Side-chain replacements in a minibinder for a CarD-like domain

A tyrosine on one of the target's helices is the most distinctive residue of this site, offering both an aromatic face and a hydroxyl group. Around it lie leucines, methionines and valines, bordered by aspartates. The target is a CarD-like/TRCF RNAP-interacting domain-containing protein from Bacillota, possibly represented here by a single domain, and the binder is a helical miniprotein of 85 residues. Nothing was measured experimentally; all structures and binding effects are computational predictions.

Target sequence: MNKPSKSKEEKKDAPQFPTYKGKPLVRCGDVIYYGSMRDKYVIKLEIKSKKRVLDMDVADKVTIQLMYTDPDIRSRKQIVKSSIKDGLYLAMDIADAWLERALAE

Starting binder sequence: SLSALEELIMELRKFIKEVDPFFLFMEDMLAEILIVINENKDSGKEEIKKAIERVVKEYSRKGGYSEEKAKELAEKVIEVVEKYQ

Predicted complex (target, then binder):
């Protein structure tokens, strides 16, 4: 006769916090924040346009912004550097490289 | 046809969301799968399967999946695609 399973193993675990390459990643619509607000820098990506590929709409122009996380910095001065790339695949490679470099400094 | 492609994409999206609702490259991967199918429509089934496997493994690894999970996802995607051949 089977015994009741323990609550932790029987209950579905809470969804894992979304990460990308070991850092937090949060997407809200066409805006993506990559990195931890506890660090000095974070990446903001925004899908500015989409293109039609057969039956799909996929990201086309994606802006990448490396930003300070310090809330005392005025919003328009928080952007350290900015670029625009074609597609989310390339944009994420650039974003990761920028964030890794910035955090290593 | 467009209807068949739409149904395939809907089923693939539903399946991948069941595996990982936060998969970052969902639309990119699905679009590439469609491109591969369309560009290889005159190829044999094995060539199409190999092409799909390469696409799914690439995006899975980029999204942070282990080799084992990337292989598992690729096999499942191929199973779904085969239903629409």

Initially, the binder's loop residues L24 and F25 lie against target Y20, L88 and M92, with F22 beside target P18. Its second helix covers target V53, L54 and M56, its first approaches target D55 and M56, and its third meets the tyrosine, Y89. Each mutant is made from and compared with the incumbent, the best design so far. Replacements always refer to the binder.

1. In this model, L5Y/F22V appears to leave binding about the same. In the first helix, tyrosine only grazes target D55, where leucine rested against it. In the loop, valine keeps the contact with target P18, suggesting that an aromatic ring is dispensable there. Binder E58 loses its hydrogen bond to target Y89, and the starting design remains the incumbent.

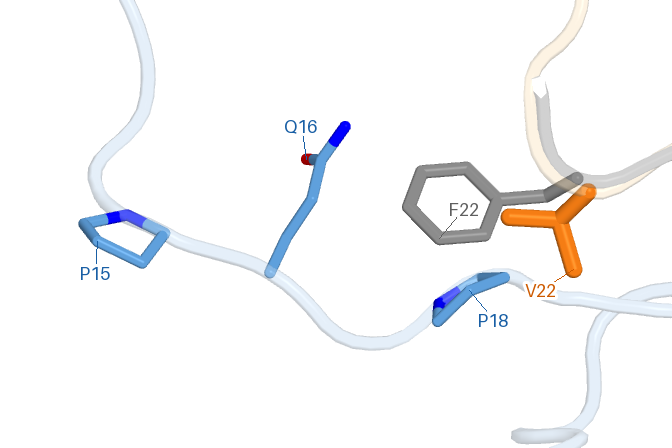
F22V beside target P15, Q16 and P18, with the old side chain gray, the new one orange and target residues blue. Throughout, dashed lines are the polar contacts of just the one model drawn; only those that persist from model to model count as bonds in the text.

2. Swapping in L24M/K62R is predicted to give a far weaker binder. Loop residue L24 sat among target Y20, L25, L88 and M92, while K62, in the third helix, lay along target Y89, hydrogen-bonded to its backbone and formed a salt bridge with target D93. Both replacements are chemically conservative, yet the mutant cannot be placed reliably, and either could be responsible.

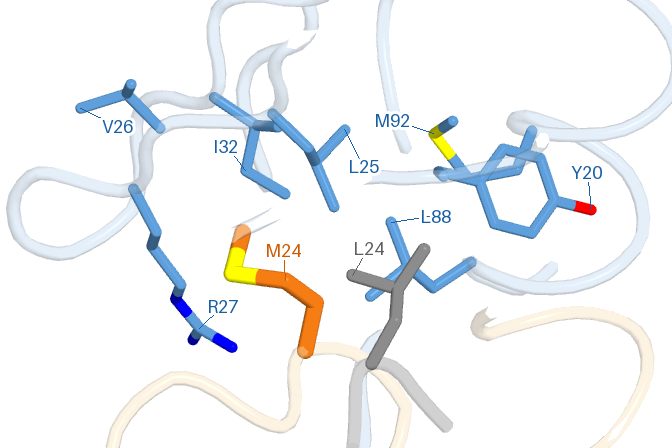
L24M with target Y20, L25, R27, L88 and M92.

3. Introduced into the binder, F22N/D28T gives a severely compromised predicted affinity. F22 covered target P18, and D28, in the second helix, only brushed target V58, L88 and Y89. No dependable arrangement of the complex emerges. Polar asparagine may be a poor partner for the proline ring, but threonine could also disturb the helix.

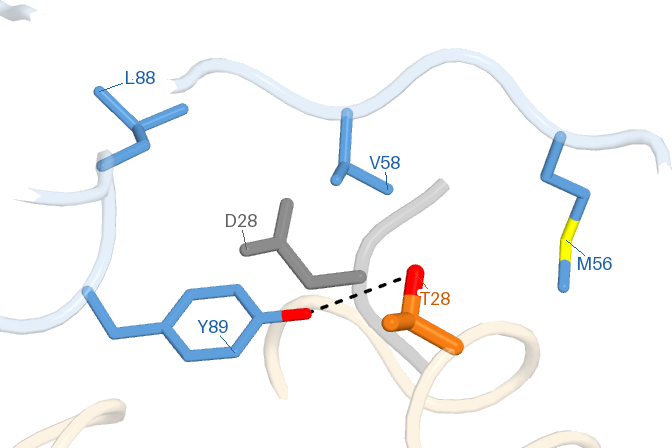
D28T with target M56, V58, L88 and Y89.

4. K62P appears to leave the modelled binder much worse at binding, with its position on the target uncertain. Proline has neither the reach nor the charge to reproduce lysine's bonds to target Y89 and D93. It also lacks a backbone amide hydrogen, so it may distort the third helix.

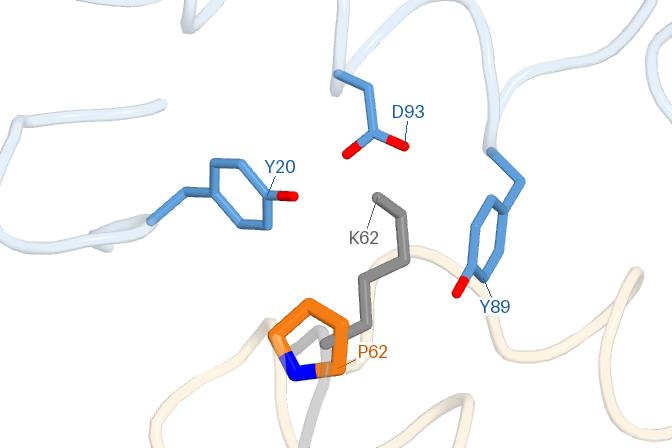
K62P, with the mutant laid onto the earlier design's pose, near target Y20, Y89 and D93.

5. Swapping in G63Q is expected to make a far stronger binder. The glycine, in the third helix, only grazed target Y20, and glutamine touches target T19 and Y20 just as lightly. The neighbouring K62, however, gains a backbone hydrogen bond to target Y20. Glutamine favors helical structure more than glycine and may steady this segment. The mutant becomes the incumbent.

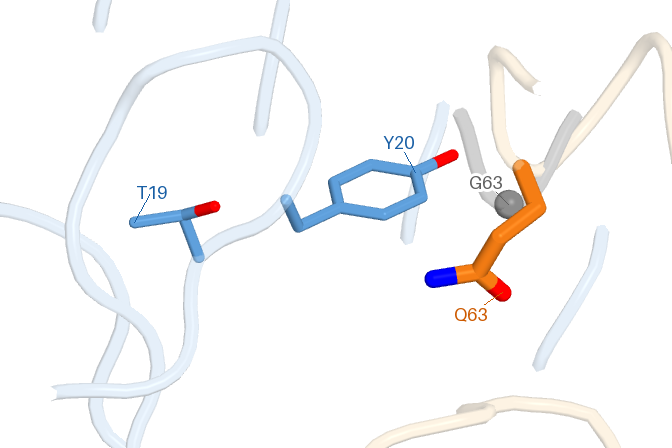
G63Q beside target T19 and Y20.

6. Introduced into this new background, K62P lowers the predicted affinity. Proline settles against target Y20 and K21, forming a main-chain hydrogen bond with the latter. These contacts apparently fail to repay the loss of lysine's hydrogen bonds to target Y20 and Y89 and its salt bridge to target D93, so K62 stays.

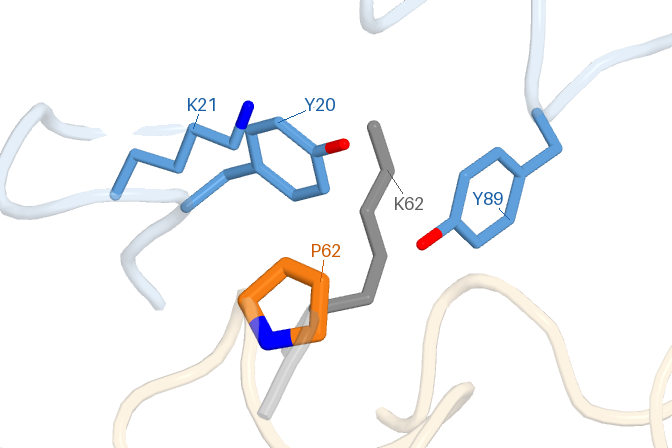
K62P, with the old binder laid onto the new pose, near target Y20, K21 and Y89.

7. In this model, L5Q/E58K appears to improve binding. Glutamine turns a simple contact with target D55 into a hydrogen bond, which suits a carboxylate. In the third helix, lysine lies along target Y89, which glutamate had come to touch only lightly. Binder E27 gains contact with target V58, while binder L34 loses target M56. The credit cannot be divided, and both replacements join G63Q in the incumbent.

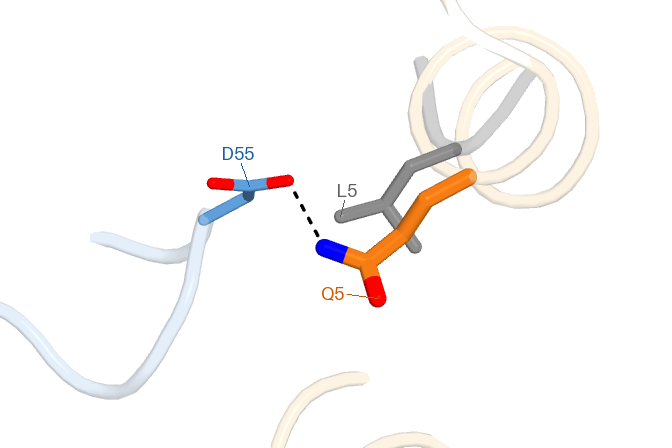
L5Q beside target D55.

8. Swapping in F22Y/R61K should, by prediction, leave an about equally good binder. Tyrosine covers target P18 as phenylalanine did, and neither arginine nor lysine at position 61 in the third helix makes a lasting target contact. Binder L34 regains target M56 without evident benefit, and the incumbent is unchanged.

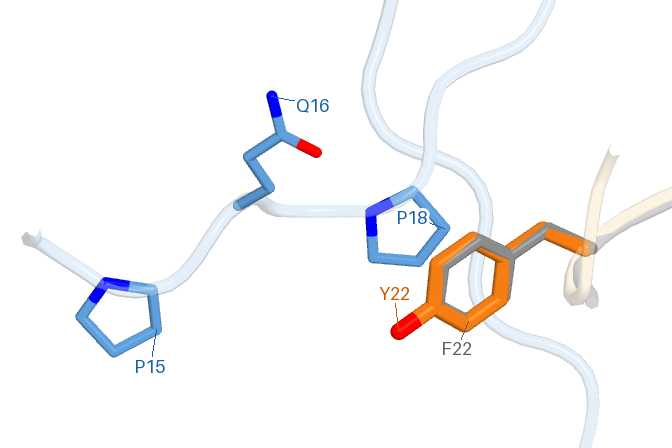
F22Y with target P15, Q16 and P18.

9. Introduced alone, F22M sharply reduces the computed affinity. Methionine keeps target P18 and also reaches target V26 and R27, while binder I35 loses target V53. The flexible chain may draw the loop toward the strand at a cost to the second helix. Valine and tyrosine were each tolerated here in a double mutant, so hydrophobicity alone seems insufficient.

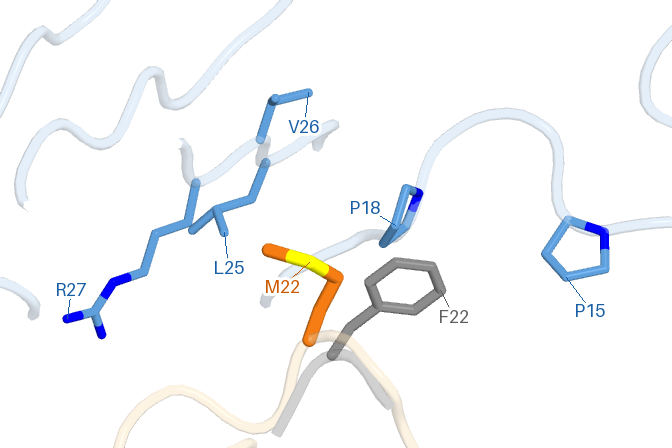
F22M with target P15, P18, L25, V26 and R27.

10. L34I/Q63N appears to leave the modelled binder worse at binding. Isoleucine, in the second helix, still meets target L54, and asparagine grazes target Y20 as glutamine did, but binder Q5 loses its hydrogen bond to target D55. That loss may matter, as may the lower helix propensity of both new residues. Neither is retained.

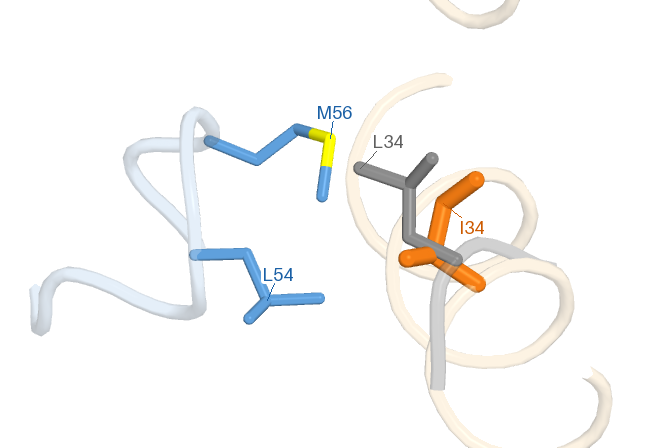
L34I beside target L54 and M56.

11. Swapping in L30A is predicted to give a weaker binder. This second-helix position touches target M56 both before and after, so the contacts alone do not explain the decline. A methyl group presumably buries less of the methionine than leucine does, and may support the binder's own core less well.

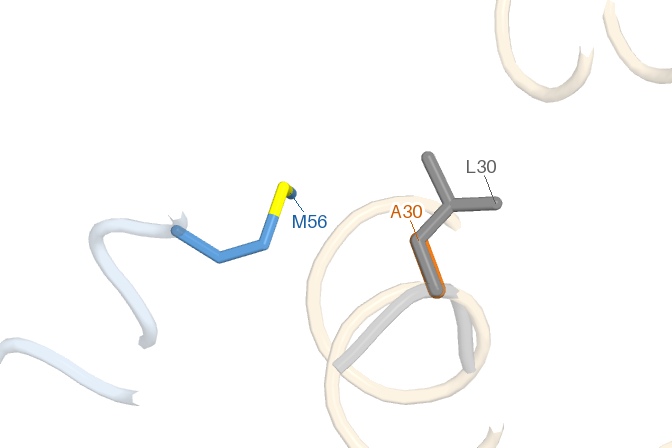
L30A beside target M56.

12. Introduced together, D28E/L30I gives an improved predicted affinity. The longer glutamate rests against target L88, which aspartate only brushed, and isoleucine keeps a bulky hydrocarbon on target M56. Binder L24 gains a backbone hydrogen bond to target R27 and binder L34 recovers target M56, although binder E27 loses target V58. The second helix seems to seat better, through either replacement or both, and the pair enters the incumbent.

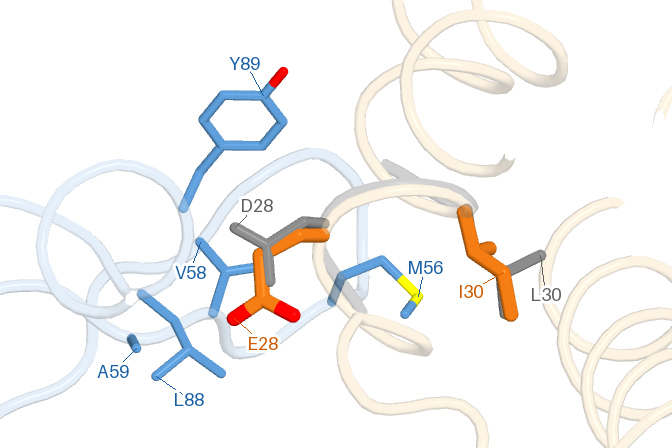
D28E/L30I with target M56, V58, A59, L88 and Y89.

13. In this model, L24Y appears to make binding far worse. Leucine occupied the hydrophobic patch of target Y20, L25, L88 and M92, with its backbone bonded to target R27. Tyrosine finds no persistent contact, and the binder adopts another orientation. The patch probably fits leucine's compact, branched shape, a reading consistent with the earlier result for L24M/K62R.

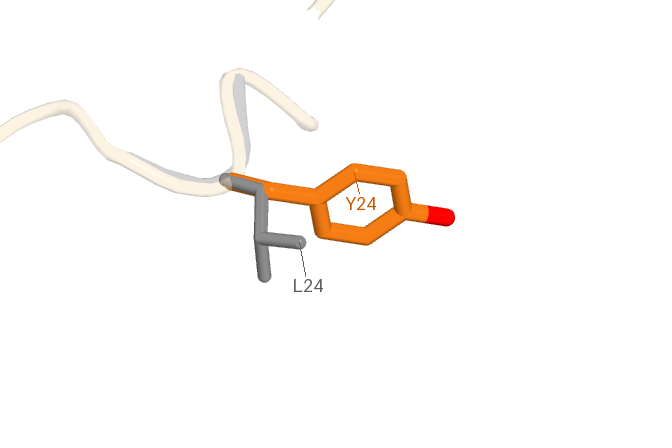
L24Y, with the old binder laid onto the new pose and no target residue near enough to draw.

14. Swapping in A31F is expected to leave a much weaker binder. Alanine sits where the second helix passes close to target V53 and M56, and with phenylalanine no reliable complex is obtained. The ring is probably too large for the gap, however well its chemistry matches these nonpolar neighbours.

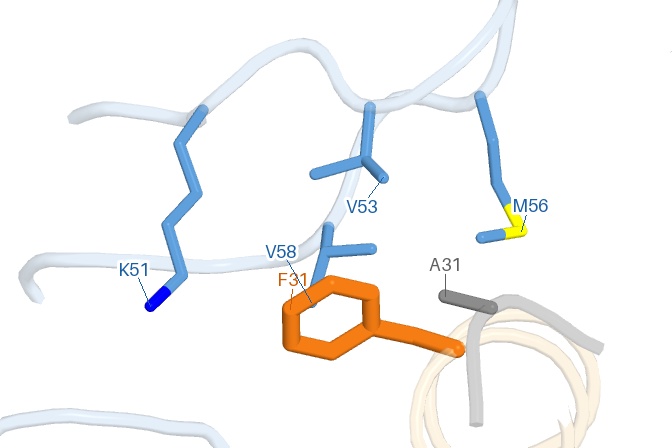
A31F with target K51, V53, M56 and V58.

15. Introduced into the incumbent, F25R/L34V badly compromises the predicted affinity. F25 lay among target Y20, L88, Y89 and M92, whereas arginine holds no stable contact. The binder is repositioned, with valine meeting target V26 in place of L54 and M56. A charge in that nonpolar patch is a plausible cause, though the shorter residue at 34 may contribute.

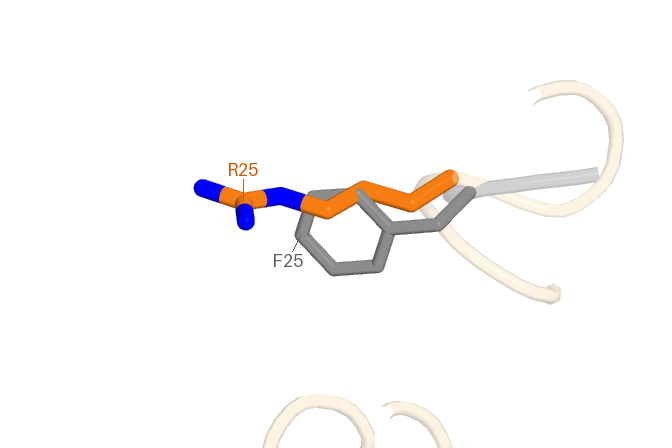
F25R, with the old binder laid onto the new pose and no target residue within drawing range.

16. E28W/I35M appears to leave the modelled binder far worse at binding. Both second-helix positions move to another surface: 28 exchanges target L88 for V31, Y33, K44 and E46, and 35 exchanges target V53 and L54 for V26, Y33, S36 and M37. These contacts reflect a displaced binder, perhaps because the original site cannot accommodate one or both new side chains.

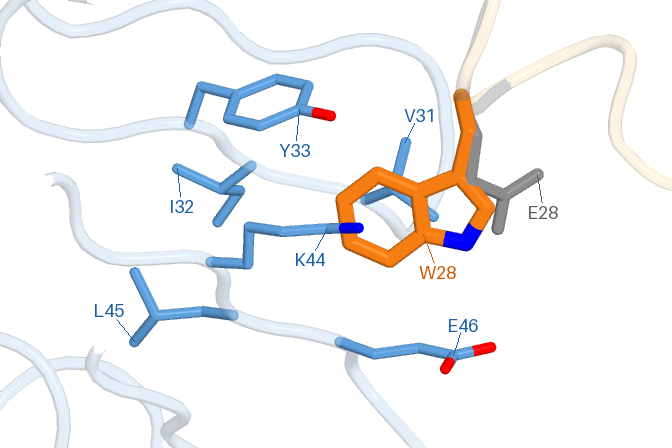
E28W, with the old binder laid onto the new pose, near target V31, Y33, K44 and E46.

17. Swapping in F22Y/A31I is predicted to give a far weaker binder. In the altered binding mode, position 22 loses target Q16 and P18, and position 31 leaves target V53 and M56 for V26, R27, C28, V31 and Y33. Since F22Y was tolerated alongside R61K and A31F was damaging alone, bulk at position 31 is the likelier cause.

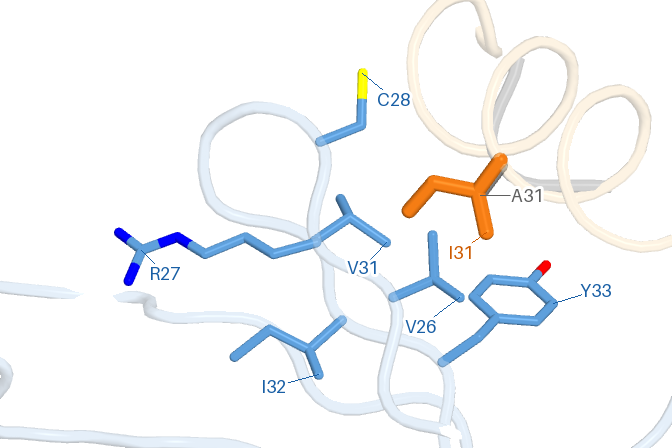
A31I, with the old binder laid onto the new pose, near target V26, R27, C28, V31 and Y33.

18. Introduced together, K58R/K62P greatly lowers the computed affinity. Arginine only skims target Y89, along which lysine lay. Proline touches target Y20 and Y89 and removes a like-charge approach to target K21, but forfeits the hydrogen bond to the Y89 backbone and the salt bridge to D93. This agrees with both earlier K62P mutants, while arginine's share remains unknown.

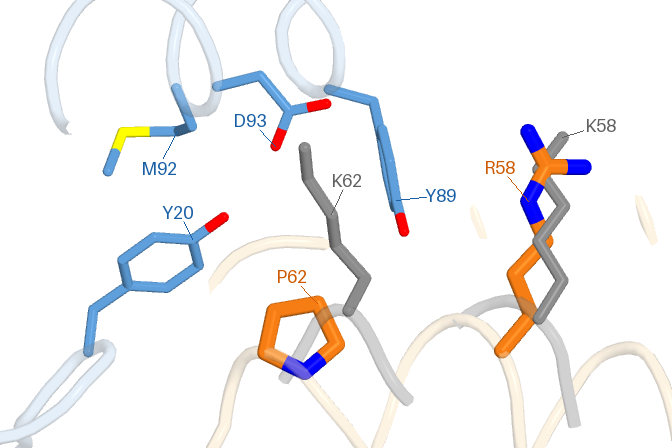
K58R/K62P with target Y20, Y89, M92 and D93.

The best design overall is mutant 12, which carries L5Q/D28E/L30I/E58K/G63Q. It is predicted to bind far better than the starting design, and its interface is modelled with confidence.

Final binder sequence: SLSAQEELIMELRKFIKEVDPFFLFMEEMIAEILIVINENKDSGKEEIKKAIERVVKKYSRKQGYSEEKAKELAEKVIEVVEKYQ

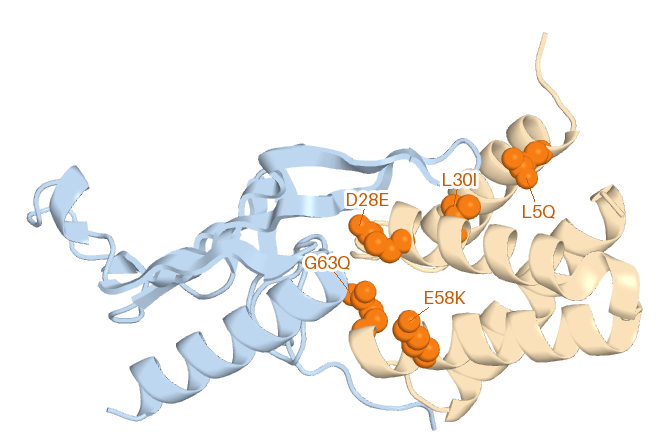
The whole final complex, with the target pale blue, the binder pale orange and side chains that differ from the start shown as orange spheres.

The predictions favor a binder that covers two nonpolar patches with closely fitted side chains. For the patch around target Y20, L88 and M92, they favor leucine at binder position 24 and phenylalanine at 25, with glutamate at 28 bordering target L88. For target V53, L54 and M56, they favor a bulky aliphatic residue at 30, a small alanine at 31, leucine at 34 and isoleucine at 35. Phenylalanine at 22 suits target P18, and valine or tyrosine seems tolerable there.

At the margins, the predictions favor lysine at 62 to bond with target Y89 and D93, and glutamine at 63, possibly to steady the helix. Glutamine at 5, facing target D55, and lysine at 58, along target Y89, are favored as a pair. They argue against proline at 62, methionine at 22, tyrosine at 24, alanine at 30 and added bulk at 31. On the less direct evidence of double mutants, they also discourage a charge at 25 and a large aromatic ring at 28.